The target is a bacterial peroxiredoxin.

Target sequence: MKNFSLLLFMGLLLLSCNQAPNQQQSIVKTESVRDGVFIHITEGFSDPHRVLMPLKMAVLMADDKDVIVYMDIHATELLMKGAKDLEFAEFESLQTYIKQLIDKKVSIYACPTCLKVAGYESSDLIAGIQLAEKEKFFNFTKGRIITLDY

Starting binder sequence: YEKEVLRFLKRKARRSPEVANFLRHLNILEDKLQRRAFRILYRAIKEAKRLKKKGKSKRVRRKIRKIVKRLERDLADIIPKSFRKAYKKILA

Modelled complex:
Amino acid sequence: MKNFSLLLFMGLLLLSCNQAPNQQQSIVKTESVRDGVFIHITEGFSDPHRVLMPLKMAVLMADDKDVIVYMDIHATELLMKGAKDLEFAEFESLQTYIKQLIDKKVSIYACPTCLKVAGYESSDLIAGIQLAEKEKFFNFTKGRIITLDY
Amino acid sequence: YEKEVLRFLKRKARRSPEVANFLRHLNILEDKLQRRAFRILYRAIKEAKRLKKKGKSKRVRRKIRKIVKRLERDLADIIPKSFRKAYKKILA
Repeated sequence: MKNFSLLLFMGLLLLSCNQAPNQQQSIVKTESVRDGVFIHITEGFSDPHRVLMPLKMAVLMADDKDVIVYMDIHATELLMKGAKDLEFAEFESLQTYIKQLIDKKVSIYACPTCLKVAGYESSDLIAGIQLAEKEKFFNFTKGRIITLDY
Repeated sequence: YEKEVLRFLKRKARRSPEVANFLRHLNILEDKLQRRAFRILYRAIKEAKRLKKKGKSKRVRRKIRKIVKRLERDLADIIPKSFRKAYKKILA
């Protein structure tokens, strides 16, 4: 009779400890908050490696991070209707990465000032490309933001 | 004849930002579109040059404006509409 009572008291203590800490924690909500990656590309047709590496990085990061891609200066030309593709080494092509990013719902922003300087309008962009806006650089994620500049 | 068109456009681009922007876009086109654009431009440039040899009358200027409008149509599926201002300056 004494040994059975001791086992019942130990079992009740274990059950009480298991219920109180785990039900009230926001651990699941913390794990649902994704960090953000801001990827900036400035290079164009003259440096395919510096274009394709960050695009591959964006595709890889998009699996479990919030990702945006910002393209300005020479990189805006890559986004024009009728523009040639880019290929380099073992990378997928530029147009393949752009399609993958759009399919993953990654926002790709073109610099509006760079378009105007080059004589373009927003309608000259390939489908799925957006114009950059200040607030989009900060509100694309609720987590921490890192920047990768290429 | 692509080299001839490029030399002509480079000369025009020195005095026209519109032509400079057009030339930059022409150079980034994928190969099939670029070759079609060069053929269309070559024919239009040659026709305009022949007309200008006849003088600078009102009739010659009207004929060149017709070539500009034809160039707009012929390049419509190749070149963005934003570059149409360049065509008048190319053929001037």

All structures and binding outcomes described here were predicted by computation, and none was measured.

## Mutant 1

In our computational screen, R24D/P80A/S82P was predicted to weaken binding sharply. No reliable pose emerged. In the parent, the starting binder, R24 had rested against target E77 and P80 against target D124, while S82 hydrogen-bonded to target D124 and the G119 backbone. Aspartate could repel E77, and proline lacks serine's hydroxyl, so either substitution may have contributed.

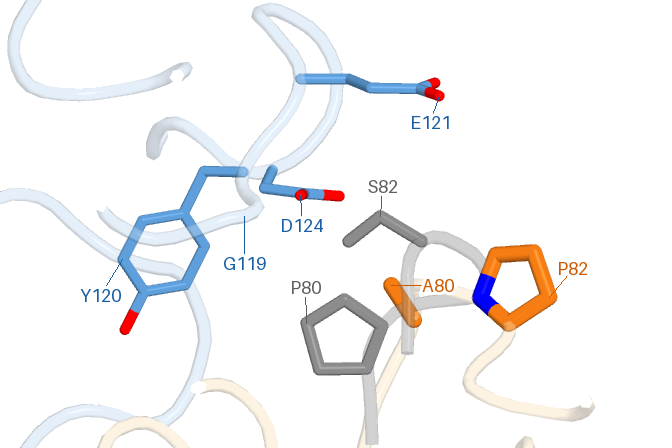
S82P and P80A laid onto the parent's pose near target G119, Y120, E121 and D124, with old side chains gray, new ones orange and target residues blue. These views use one predicted model apiece and draw its polar contacts as dashes; some don't hold up in repeat predictions, and the text doesn't count them.

## Mutant 2

Introducing I28F/F83V gave a steep decline in predicted binding. The binder could not be placed with confidence. Its I28 had nestled against target F45, E77 and M80, and its F83 against target G119 and Y120. A ring may have crowded the first site, while valine may have been too small for the second.

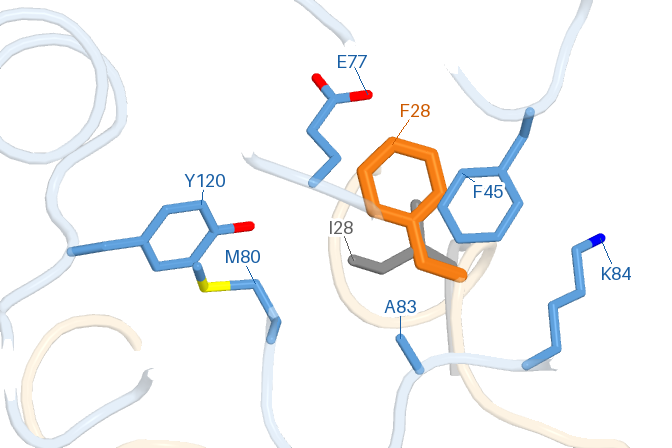
I28F beside target F45, E77, M80, A83, K84 and Y120.

## Mutant 3

The takeaway for E2K/K10E/E30S was that predicted binding deteriorated. Positions 2 and 10, in the binder's first helix, made no stable target contact before or after. In the loop, S30 kept the backbone hydrogen bond to target G82 and the packing against target K84. The contacts therefore did not explain the decline.

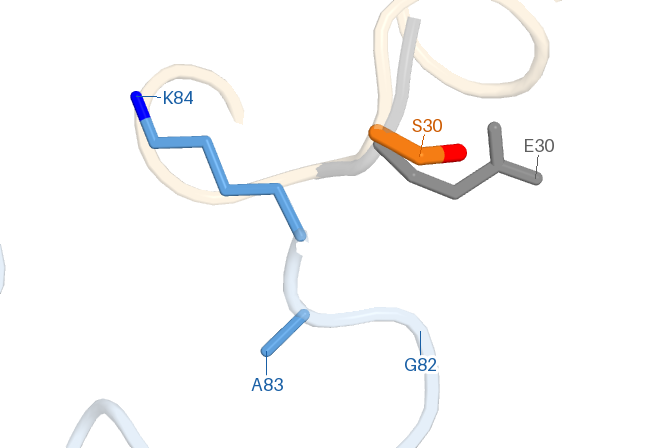
E30S beside target G82, A83 and K84.

## Mutant 4

The binder was modified through R24L/L29F, and its predicted affinity fell markedly. The model offered no trustworthy pose. Leucine removed a positive charge beside acidic target E77, and phenylalanine put a rigid ring where L29 had lain against target G82. Either could have disturbed the fit.

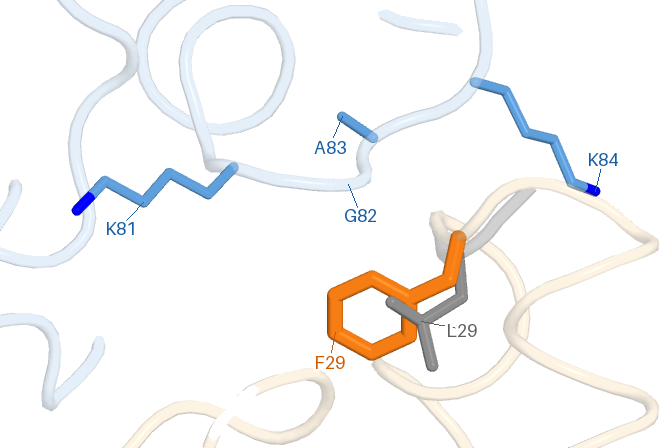
L29F near target K81, G82, A83 and K84.

## Mutant 5

The next change was K10E/H25R/L29M/F83R, and the predicted outcome was a large decline in binding. R25 stayed against target Y120 but traded histidine's hydrogen bond to it for one to the target K81 backbone and a salt bridge with target D124. M29 and R83 only grazed surfaces their predecessors had packed against, and E10 made no lasting contact.

Binder K81 gained a salt bridge with target E121, but binder N21, R24 and E30 lost packing. The new charge pairs apparently could not make up for a looser fit.

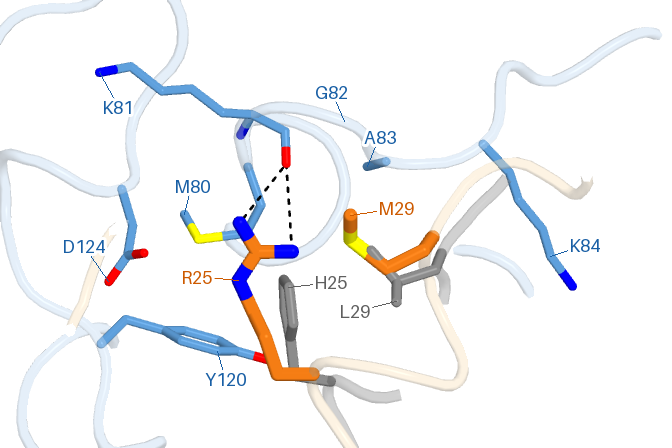
H25R and L29M with target M80, K81, G82, A83, K84, Y120 and D124.

## Mutant 6

Our screen predicted that R24H/E30S/P80L/S82V would weaken binding greatly. With no dependable pose, only the parent's contacts offered clues. Histidine is shorter than arginine and mostly neutral, perhaps a poorer partner for target E77, and valine could not reproduce the S82 hydroxyl's hydrogen bonding. The shares of E30S and P80L were unknown.

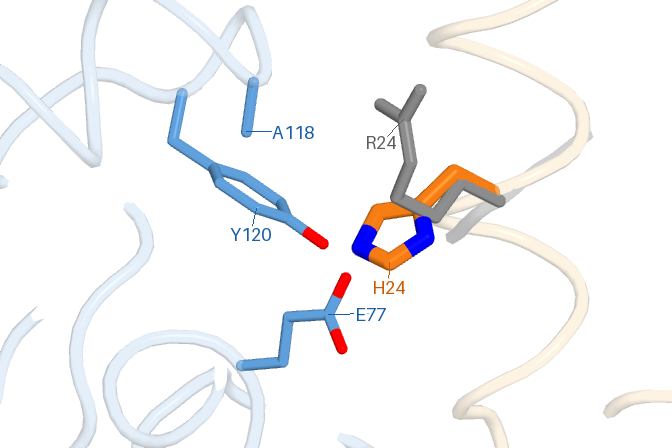
R24H laid onto the parent's pose near target E77, A118 and Y120.

## Mutant 7

With N21Q/E30N/I78F came an improvement in predicted binding. Where N21 had leaned on target A118, the longer Q21 hydrogen-bonded to the target V117 backbone. N30 retained the earlier contacts and added a hydrogen bond to the target G82 backbone. F78, like the isoleucine before it, had no consistent contact.

Elsewhere, binder N27 gained a backbone hydrogen bond to target K84 and P80 reached target Y120, while S82 lost contacts with target E121 and D124. Amide side chains suit exposed backbone, which may explain the gain, though no mutation was tested alone. This mutant became the parent.

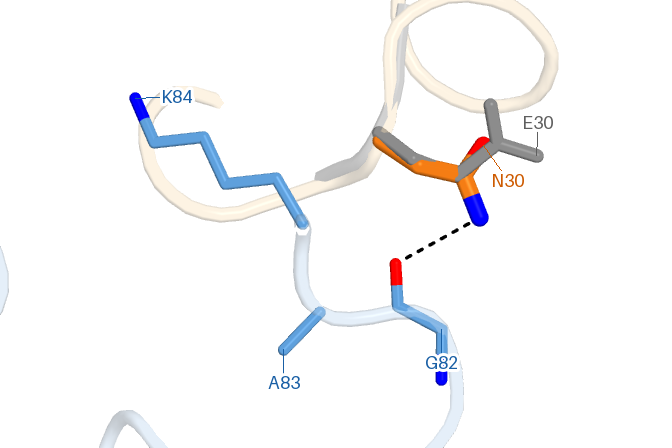
E30N beside target G82, A83 and K84.

## Mutant 8

For R24Q/H25R/N27D/L33F, the verdict was that predicted binding deteriorated badly. The parent's R24 had formed a salt bridge with target E77, whereas neutral Q24 disengaged. R25 again swapped the hydrogen bond to target Y120 for one to the target K81 backbone. D27 and F33 preserved their positions' contacts, but binder I28 lost target E77 and N30 lost its packing on target K84. The damage plausibly centred on the binder's second helix.

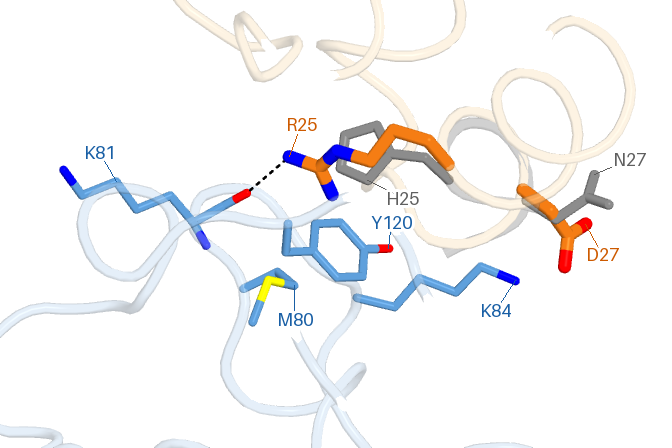
H25R and N27D with target M80, K81, K84 and Y120.

## Mutant 9

Q21R/N27L/A76P/K81R was introduced, and predicted affinity rose. R21 lay against target A118 in place of glutamine's hydrogen bond to V117. L27 kept the bond to target K84, which used the binder's backbone and so needed no polar side chain. P76 and R81 had no persistent contacts, while binder F83 gained packing against target G119. Proline may have stiffened its loop, but the contacts gave no clear cause. All four mutations passed into the new parent.

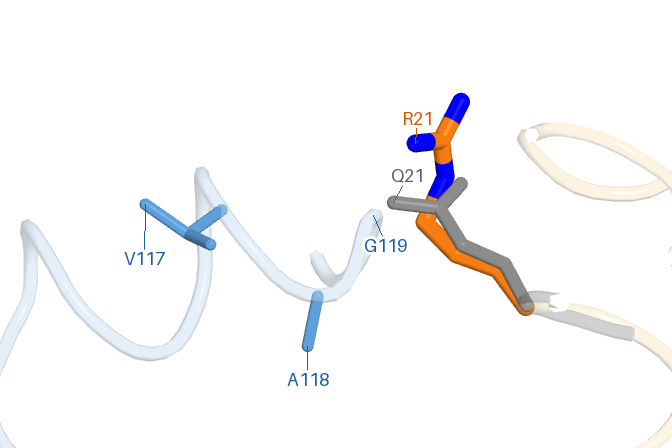
Q21R beside target V117, A118 and G119.

## Mutant 10

The change R24V/L33Y/F78L led to a large decline in predicted binding. V24 merely brushed target E77, with no charge for a salt bridge. Y33, in the third helix, lost leucine's contact with target G82. By now the parent's F78 lay against target K81 and G82, and L78 did too, so suspicion fell mainly on the other two mutations.

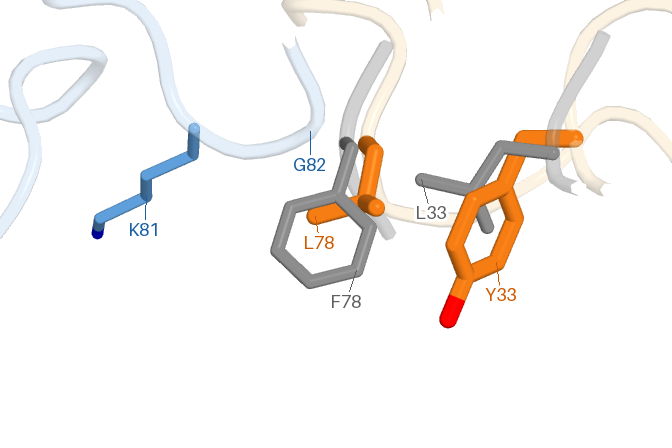
F78L and L33Y near target K81 and G82.

## Mutant 11

In the screen, H25R/L29M was predicted to weaken binding substantially. R25 touched target M80 and Y120 and bonded to the target K81 backbone, but histidine's hydrogen bond to Y120 was gone. M29 only skimmed the target loop from G82 to K84. This pair, also present in mutant 5, was thus enough for a large predicted loss, perhaps because long, flexible side chains fitted less snugly than compact ones.

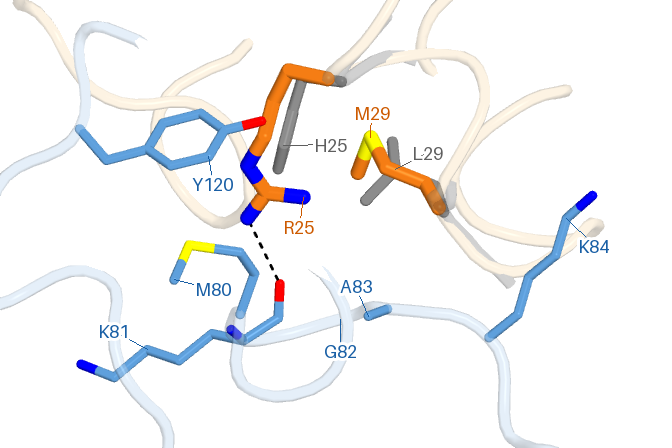
H25R and L29M with target M80, K81, G82, A83, K84 and Y120.

## Mutant 12

Introducing L29P/F78V/F83V brought a severe drop in predicted binding. No convincing pose was found. Proline may have distorted the binder loop between I28 and N30, both of which bonded to the target backbone. The valines also removed rings that had covered target K81 and G82 (F78) and G119 and Y120 (F83).

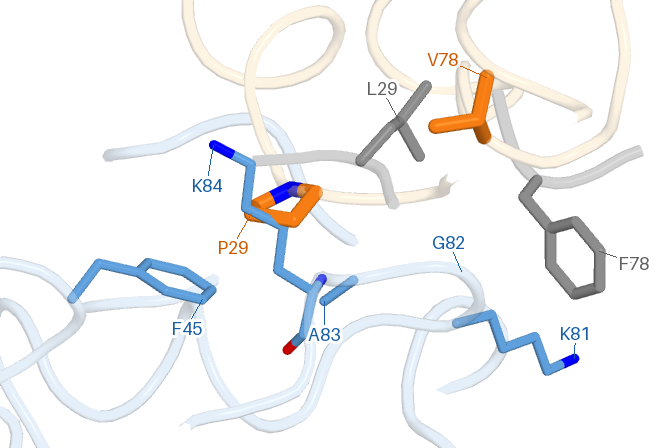
L29P and F78V laid onto the parent's pose near target F45, K81, G82, A83 and K84.

## Mutant 13

The upshot of L27R/L29Q was that predicted binding worsened greatly. Yet R27 kept the backbone bond to target K84, and Q29 still met target G82, so the contacts left the result unexplained. Arginine near a target lysine, or a polar amide replacing leucine, might have carried a cost.

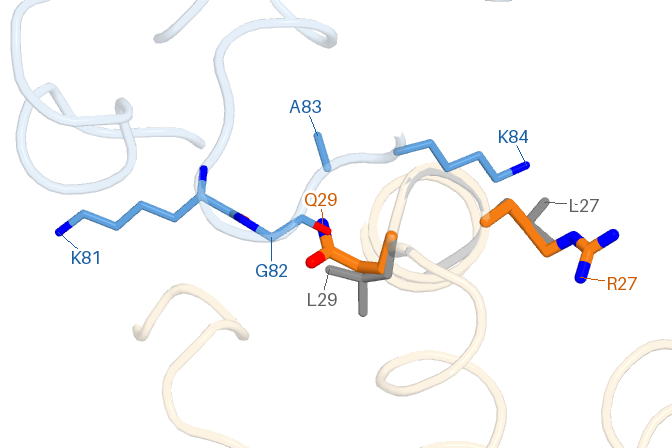
L29Q and L27R near target K81, G82, A83 and K84.

## Mutant 14

When the binder received R24H/L29I/L33E/F78L, its predicted affinity fell steeply. H24 hydrogen-bonded to and packed against target E77, but the salt bridge disappeared. E33 left target G82, and binder I28 lost target M80. I29 and L78 kept their positions' contacts. Weaker charge pairing and lost hydrophobic packing were both plausible causes.

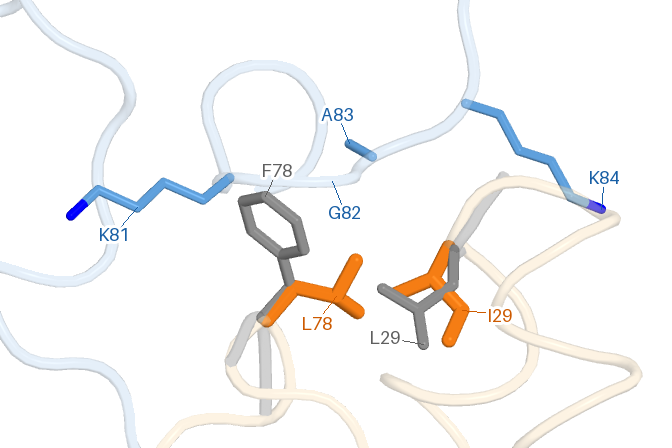
L29I and F78L near target K81, G82, A83 and K84.

## Mutant 15

The change P17Q/P80A produced an improvement in predicted binding. Neither new residue held a target contact, although P80 had packed against target Y120 and D124. Binder R21 gained a hydrogen bond to the target V117 backbone and packing on G119, and H25 switched its hydrogen bond from target Y120 to the A118 backbone. Binder L29 loosened from target G82, and S82 lost its bond to target G119.

Replacing prolines in the second and fifth helices may have let the binder settle differently. P80A had also appeared in mutant 1, suggesting that its companions caused that loss, although the parents differed. This mutant became the parent.

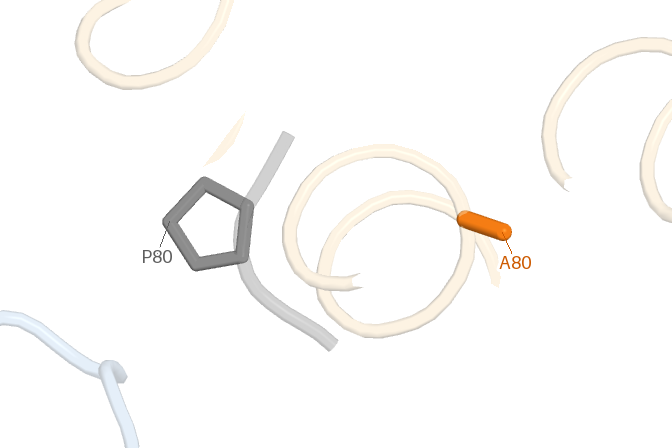
P80A, with the old binder laid onto the new pose and no target residue close enough to draw.

## Mutant 16

Computation predicted that R24K/L29D would weaken binding considerably. K24 preserved the salt bridge with target E77, and D29 touched the target loop only lightly, much as L29 now did. Binder N30 gained packing on target K84, but I28 lost target Y120 and L33 lost target G82. Leucine may have supported those neighbours in a way charged aspartate could not, though lysine's share remained unresolved.

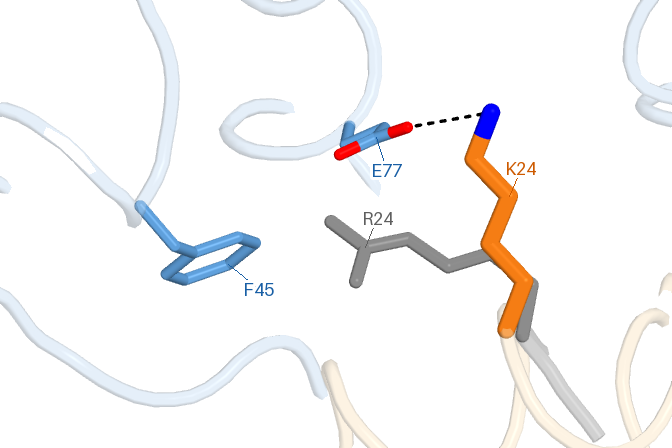
R24K near target F45 and E77.

## What the target wants

The best design was mutant 15, predicted to bind far better than the start and modelled with a confident interface. It carried P17Q/N21R/N27L/E30N/A76P/I78F/P80A/K81R.

Final sequence: YEKEVLRFLKRKARRSQEVARFLRHLLILNDKLQRRAFRILYRAIKEAKRLKKKGKSKRVRRKIRKIVKRLERDLPDFIARSFRKAYKKILA

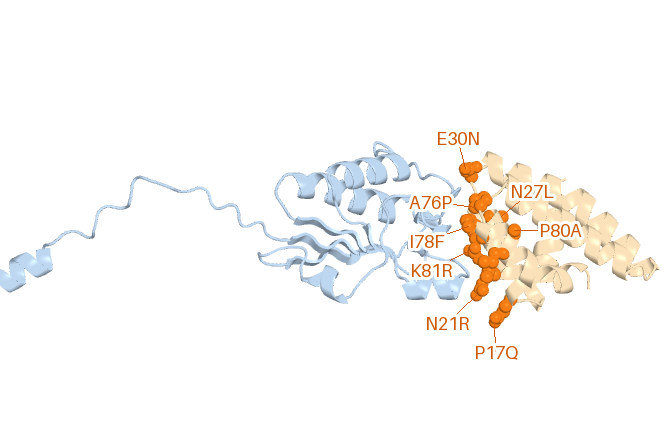
The final complex, with the target pale blue, the binder pale orange and side chains that differ from the start as orange spheres.

The predictions favored an interface built on the binder's second helix and following loop. I28 supplied a branched hydrophobic side chain against target F45, E77, M80 and Y120, and R24 a positive charge for target E77. R21, H25 and N30 offered hydrogen bonds to the target backbone at V117, A118 and G82, respectively. Binder positions 27 and 28 held target K84 through their own backbone, and L33 covered target G82. In the final model's fifth helix, aromatic F78 lay against target M80, Y120 and D124, while R81 formed salt bridges with target E121 and D124.

The predictions disfavored every mutant that replaced binder R24, H25, I28, L29, L33, S82 or F83, or shrank F78. Because mutations always came in groups, these were warnings about combinations more than verdicts on single residues. L29, S82 and F83 were not among the final model's main contacts, so even peripheral residues called for caution. Overall, the predictions favored preserving the hydrophobic packing and the charge pair with target E77, then adding hydrogen bonds to exposed target backbone.